The target is a WXG100 family type VII secretion target protein from Streptomyces. Its site is a largely helical surface, with hydrophobic side chains flanked by charged ones, many of them acidic.

Target sequence: MSYRPTDWHVLDLDNDPTPGDPARIRKLAGTLHDFADDVSDVLRDLKGIAKEDEILSWAGKTAEVFADEFEDAPKQLRKLKKSYGLAGDALATFWPDLQDAQEKAAKALRDAARPVRNSPPPRPR

Starting 90-residue minibinder: SLKEFLKLFKKFLKEFNKKAKNSKSSDNSKLIKSLKKIISKLKKIIDELEELEEEEEEEEDEEELEELIELLKEIIDILKEIIDILKKNQ

Computed backbone of the complex, before any changes:
């Protein structure tokens, strides 16, 4: 939760030109990446269990149906992992640029509010 | 789809649970450990889905996430039952 200035009228602007919350976007990018990774890990573990000969002999025909369906699942889940991973990559690239833009906009606002650039700050009243 | 895969896996687990009651294996330690690890990972996935649900504004997408969360919770319950049976037969 970042604090944003409100005196944008000093720059002849109606509102903040760089709206958004970089910290929240950063967290969402991380969650998307963690979800993609955790799904991939669970699938790997399930494949390991499904390949156990003892489990396959216990489950009988249910194991045959599961094995047949499972052949297509990795392709579908790789697409899911790629989709969430790409979304996470885009957000991870975006949040630092937003933060930098917000810092530059805030600096411009501070500089416009000062009487003389590169002079000592005014004395407080 | 992940939802269809999980429904099939749930059916598989229900059949496994029935057959585990008649298990003749004398050492279930590795299988119990693997099942516990899967439960831990599924709980992490549920937490991640709940965070994604908080960011979702559309009712249709929120409902889909909630259905997936519920399905994962049901799978965890079945895995816990299987672990209890395997411990009893060990």
């Amino acid at each position: 939760m970042s604090y944003r200035p409100t005196d944008w009228h000093v720059l002849d602007l109606d509102n903040d030109p760089t709206p958004g919350d970089p910290a929240r976007i950063r967290k969402l990018a991380g969650t998307l990446h963690d979800f993609a990774d955790d799904v991939s890990d669970v699938l790997r573990d399930l494949k390991g269990i499904a390949k156990e000969d003892e489990i396959l002999s216990w489950a009988g025909k249910t194991a045959e149906v599961f094995a047949d369906e499972f052949e297509d699942a990795p392709k579908q889940l790789r697409k899911l992992k790629k989709s969430y991973g790409l979304a996470g990559d885009a957000l991870a690239t975006f949040w630092p640029d937003l933060q930098d833009a917000q810092e530059k906009a805030a600096k411009a606002l501070r500089d416009a509010a000062r009487p003389v650039r590169n002079s000592p700050p005014p004395r407080p009243r | 789809s992940l939802k269809e895969f999980l429904k099939l896996f749930k059916k598989f687990l229900k059949e496994f649970n029935k057959k585990a009651k008649n298990s003749k294996s004398s050492d279930n330690s590795k299988l119990i450990k693997s099942l516990k690890k899967i439960i831990s990972k599924l709980k992490k996935i549920i937490d991640e889905l709940e965070e994604l649900e908080e960011e979702e504004e559309e009712e249709e997408d929120e409902e889909e996430l909630e259905e997936l969360i519920e399905l994962l919770k049901e799978i965890i319950d079945i895995l816990k039952e299987i672990i209890d049976i395997l411990k009893k037969n060990q």

Every structure and binding effect described here is computed, not measured. Each mutant is made from, and compared with, the current lead, initially the starting design. All substitutions are in the binder.

## Mutant 1

In helix 1, binder E15 touches target T62, and binder F16 rests on target I55 and W58. Does E15K with F16E leave binding unchanged?

Result: No, predicted binding drops sharply, and no reliable pose emerges. Placing a charge against a hydrophobic patch is a plausible cause, though the two effects cannot be separated.

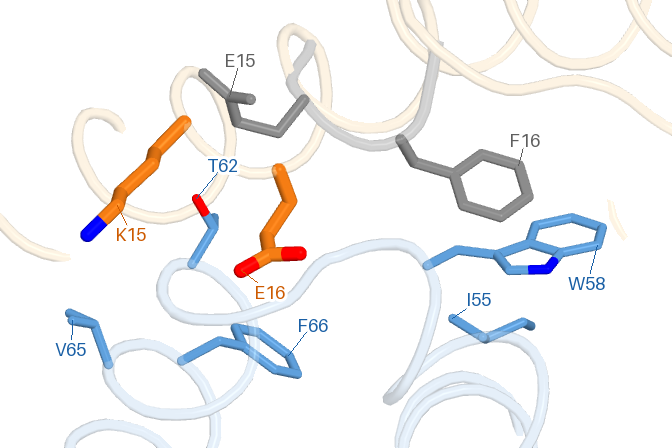
E15K and F16E overlaid on the earlier pose near target I55, W58 and T62, with old side chains gray, new ones orange and target residues blue. Throughout, dashed lines are the polar contacts of just the one model drawn; a bond that most other predictions lack is treated as absent in the text.

## Mutant 2

Binder E48, in helix 2, touches target T31 and F35, hydrogen bonds to the latter's backbone, and lies against the target's acidic D34 and D38. Can E48H be regarded as beneficial?

Result: No, it is predicted to be inconsequential and is not kept. Histidine hydrogen bonds to target D38 but loses T31 and the backbone bond, perhaps offsetting any relief from repulsion.

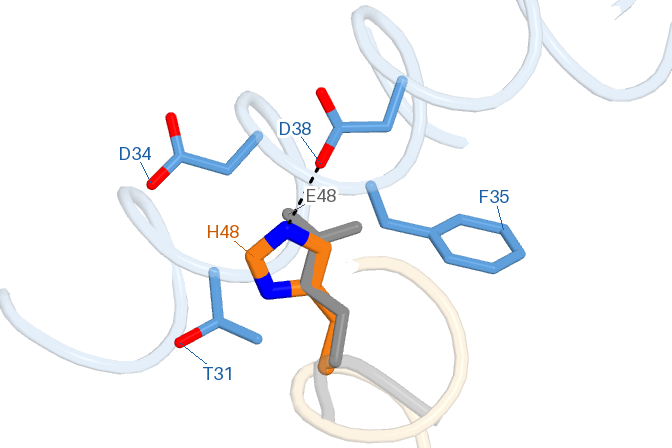
E48H beside target T31, D34, F35 and D38.

## Mutant 3

Binder F5, in helix 1, contacts target L46, F70 and A73, while binder L72, in helix 3, has no consistent target partner. Should F5I with L72F be considered a gain-of-binding variant?

Result: Yes, it gains predicted binding and becomes the current lead. Isoleucine meets target A73, Q76 and L77, and the new phenylalanine also reaches L77. Binder K44 gains a salt bridge to target D38. Covering the target leucine may help, but neither substitution earns sole credit.

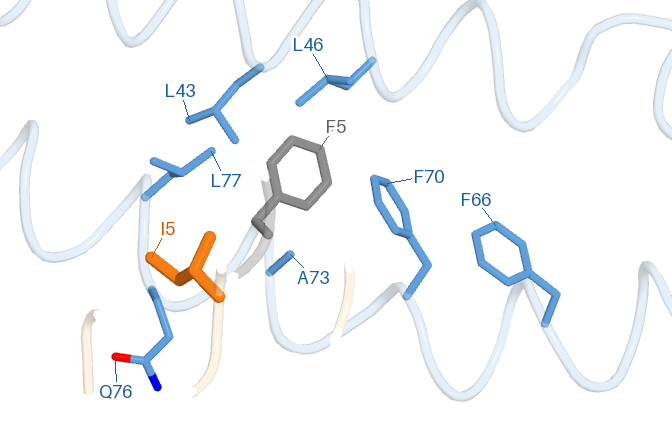
F5I among target L46, F70, A73, Q76 and L77.

## Mutant 4

Binder K44, in helix 2, now pairs with target D38. Does K44E improve complementarity at the interface?

Result: No, modelled binding worsens greatly, leaving no dependable pose. Reversing the charge probably turns attraction into repulsion.

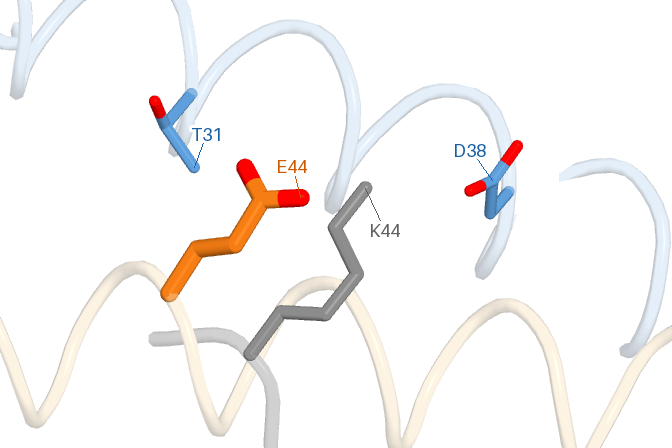
K44E near target T31 and D38.

## Mutant 5

In the current lead, binder F16 leans on target W58. Verdict on F16L?

Result: Beneficial in the prediction, and this becomes the current lead. Leucine touches both target I55 and W58, suggesting that a smaller hydrophobic side chain fits this patch better.

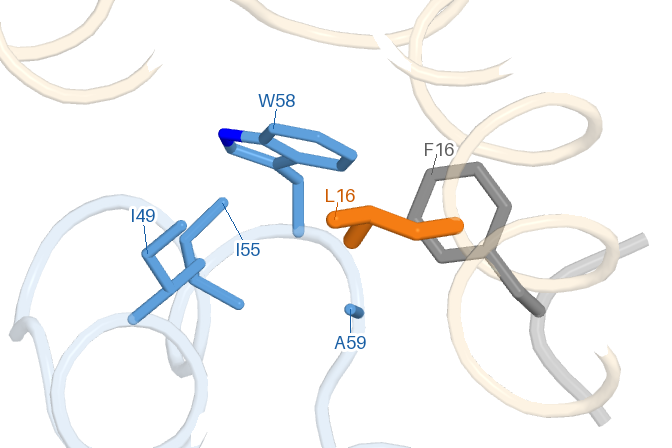
F16L beside target I49, I55, W58 and A59.

## Mutant 6

In helix 2, binder L31 contacts target I55, and binder L49 contacts target F35. Does L31Y with L49M compromise recognition?

Result: Yes, predicted recognition is severely compromised. Tyrosine keeps target I55 and adds E52 and a hydrogen bond to E54, while methionine retains F35. These local contacts do not explain the decline, though losses elsewhere, including binder K41's salt bridge to target D41, may contribute.

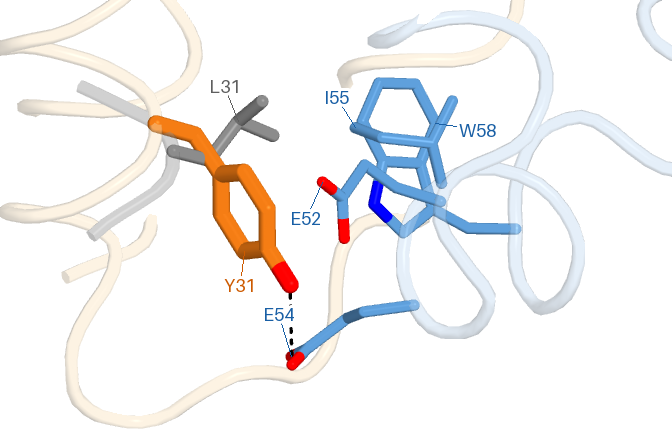
L31Y beside target E52, E54, I55 and W58.

## Mutant 7

Binder D27, in a loop, grazes target E54, and binder E51, in helix 2, hydrogen bonds to target T31. Does D27E with E51D leave binding unchanged?

Result: No, computed binding falls steeply, and the binder's placement becomes uncertain. Both charges are preserved, so length may matter: aspartate might not reach target T31. Neither substitution is tested alone.

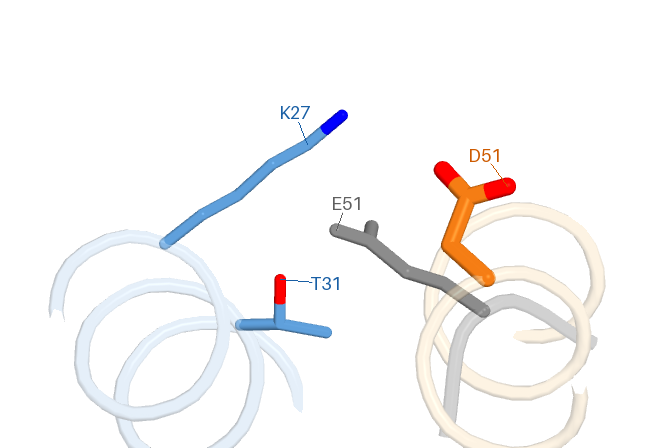
E51D overlaid on the earlier pose near target K27 and T31.

## Mutant 8

Binder D27 sits at the rim, just brushing target E54. Can D27N be regarded as beneficial for engagement of the target?

Result: No, predicted binding is about the same, and the current lead stays. Asparagine is equally peripheral, so removing this charge probably matters little.

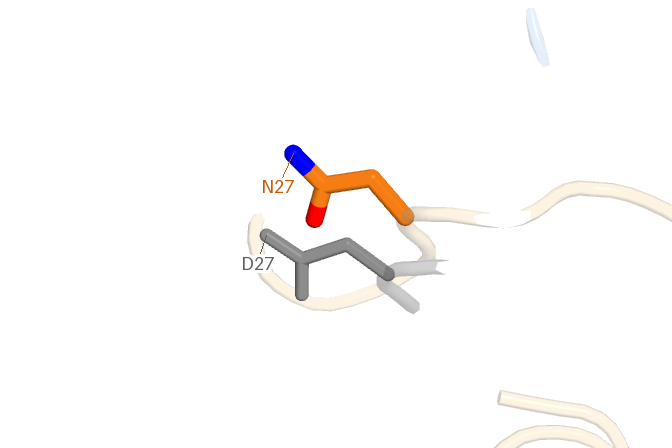
D27N, with no target residue close enough to draw.

## Mutant 9

Binder F12, in helix 1, nestles among target A50, T62, A63 and F66, while binder L16 contacts target I55 and W58. Should F12L with L16F be considered a gain-of-binding variant?

Result: No, it loses much predicted binding. The pose shifts: the new leucine only skims target I55 and A59, and the phenylalanine touches I55 alone. Where the aromatic ring sits appears to matter more than overall hydrophobicity.

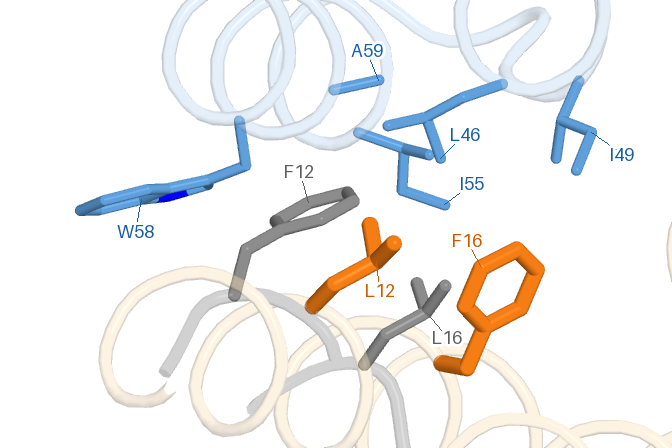
F12L and L16F near target I55, W58 and A59, with the old binder overlaid on the new pose.

## Mutant 10

Binder F12 occupies the patch around target F66, and binder A20, further along helix 1, touches target W58. Does F12K with A20P improve complementarity?

Result: No, predicted binding is far worse. The binder moves, and neither new residue holds a target contact. Lysine suits hydrophobic surroundings poorly and proline can disrupt a helix, so either could be responsible.

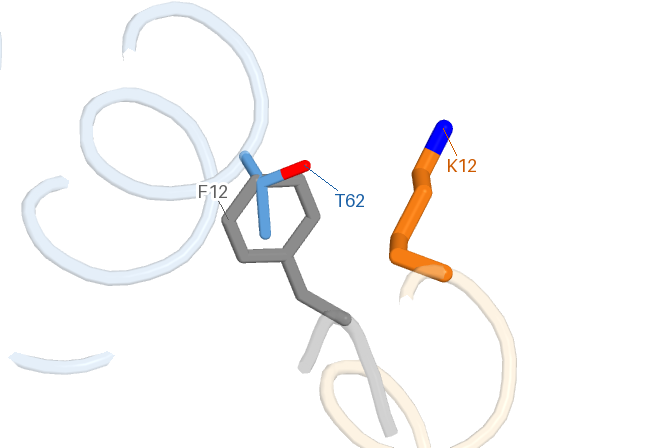
F12K near target T62, with the old binder overlaid on the new pose.

## Mutant 11

Binder F9, in helix 1, contacts target L43, L46, K47, F66 and F70, while binder K44 pairs with target D38. Verdict on F9M with K44N?

Result: Strongly detrimental to predicted binding, with no trustworthy pose. Methionine lacks the ring and asparagine cannot form a salt bridge, but their shares of the loss are unknown.

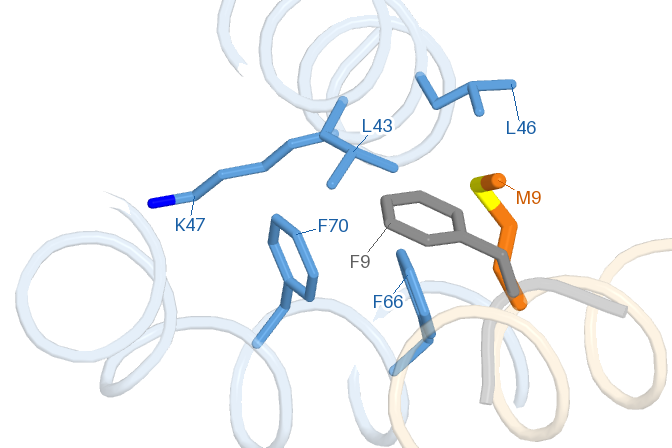
F9M overlaid on the earlier pose among target L43, L46, K47, F66 and F70.

## Mutant 12

Binder L8, in helix 1, touches target F66, E69 and F70, and its neighbor F9 spans both target rings plus L43, L46 and K47. Does L8F with F9I compromise recognition?

Result: No, modelled recognition is essentially unaffected, and the pair is not kept. Phenylalanine contacts target F66 and E69, and isoleucine retains every partner except K47. Binder position 9 apparently does not require a ring.

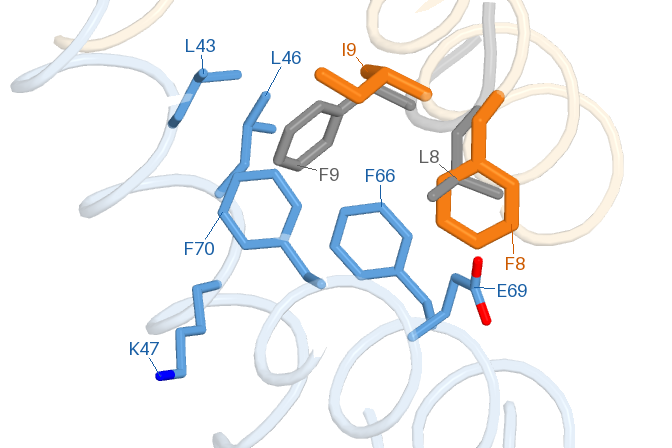
L8F and F9I among target L43, L46, F66, E69 and F70.

## Mutant 13

Binder F9 fills the space around target L46 and F66, while binder L52, in helix 2, contacts target T31 and L32. Does F9V with L52I leave binding unchanged?

Result: No, predicted binding goes up, making this the current lead. Valine keeps only target F66, while isoleucine adds F35. Binder L13 and L31 now reach target L46 and I49, respectively. Less bulk may let neighbors settle closer, though either substitution could drive the gain.

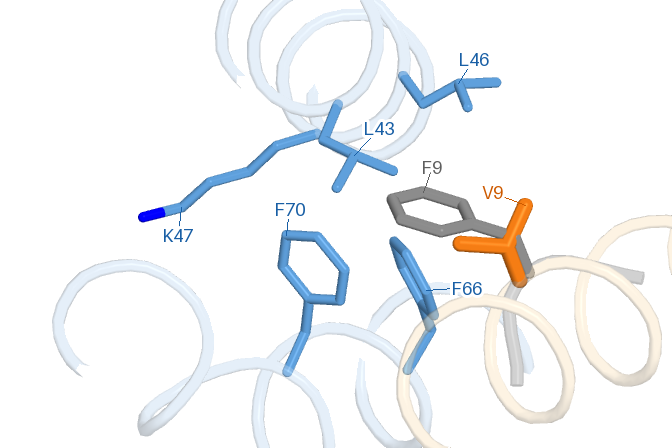
F9V among target L43, L46, K47, F66 and F70.

## Mutant 14

In helix 2, binder S29 makes no lasting target contact, and binder E48 touches target T31, D34 and F35. Can S29D with E48H be regarded as beneficial?

Result: No, it is computed to be inconsequential and is set aside. Aspartate finds no steady partner. Histidine hydrogen bonds to target D38, but binder K44 loses its salt bridge there, possibly an even trade.

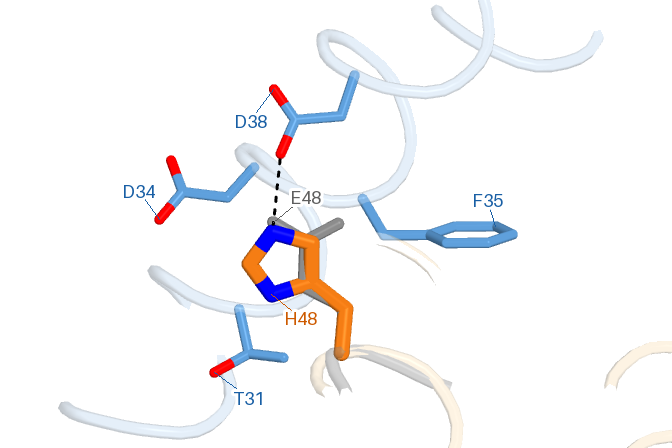
E48H near target T31, D34, F35 and D38.

## Mutant 15

Binder F12 still contacts target A50, T62, A63 and F66. Should F12L alone be considered a gain-of-binding variant?

Result: No, it loses predicted binding. Leucine reaches only target F66 and E69, and binder I5 loses target F70 and A73. Despite some new neighboring contacts, the smaller side chain seems to fill this patch less well.

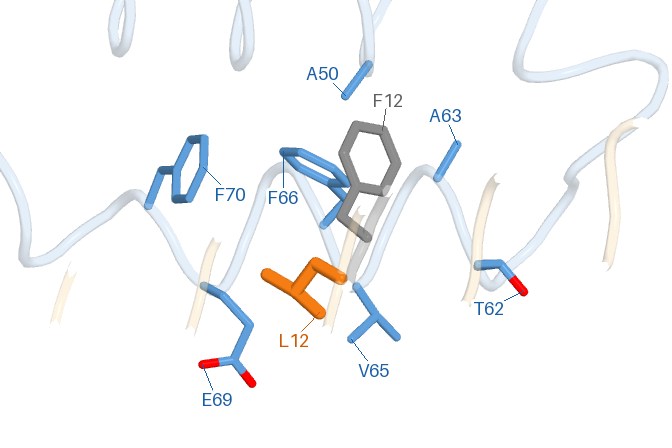
F12L among target A50, T62, A63, F66 and E69.

## Mutant 16

Binder K11, in helix 1, forms a salt bridge with target E69, while binder E48 sits near target D34 and D38. Does K11R with E48H improve complementarity?

Result: No, predicted binding is about unchanged, and the current lead stays. Arginine preserves the salt bridge. Histidine again bonds to target D38 as binder K44 lets go, suggesting an exchange with little net benefit.

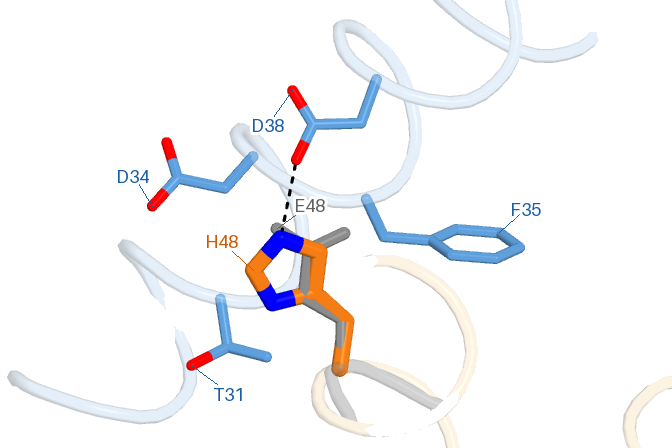
E48H alongside target T31, D34, F35 and D38.

## What the target wants

The best design is mutant 13, carrying F5I, F9V, F16L, L52I and L72F. Its predicted binding is far better than the starting design's, and its interface is modelled with confidence.

Final sequence: SLKEILKLVKKFLKELNKKAKNSKSSDNSKLIKSLKKIISKLKKIIDELEEIEEEEEEEEDEEELEELIELFKEIIDILKEIIDILKKNQ

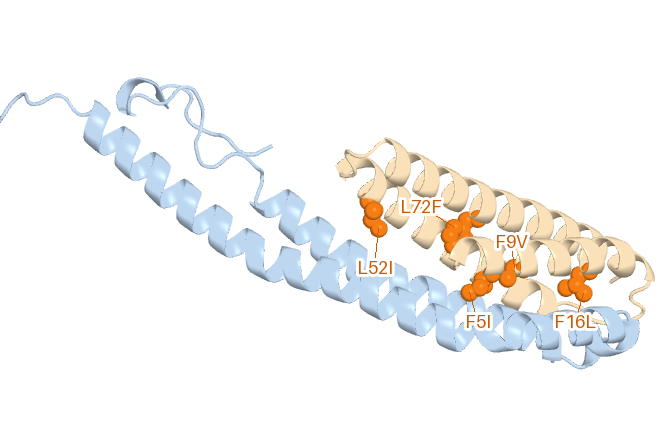
The final complex, with the target pale blue, the binder pale orange and side chains that differ from the start as orange spheres.

The predictions favor a hydrophobic face on binder helices 1 and 2. Helix 1 does best with phenylalanine at 12, against target F66, and leucine at 16, against target I55 and W58. Smaller branched side chains suit binder positions 5 and 9, although that evidence comes from paired substitutions. On helix 2, aliphatic residues at 31, 38, 42, 45, 49 and 52 cover the target strip from L32 to I55.

Around this face, the models favor positive charges opposite target acids: binder K11 against target E69, binder K41 against target D41 and D45, and binder K44 against target D38. Binder E51 and E55 add polar links to target T31 and R24, while binder positions 27 and 48 tolerate asparagine and histidine, respectively.

The predictions argue most directly against an acid at binder position 44 or shrinking F12 to leucine. Paired substitutions also caution against charges at binder positions 12 or 16, proline at 20, and the combinations L31Y with L49M, D27E with E51D, and F9M with K44N.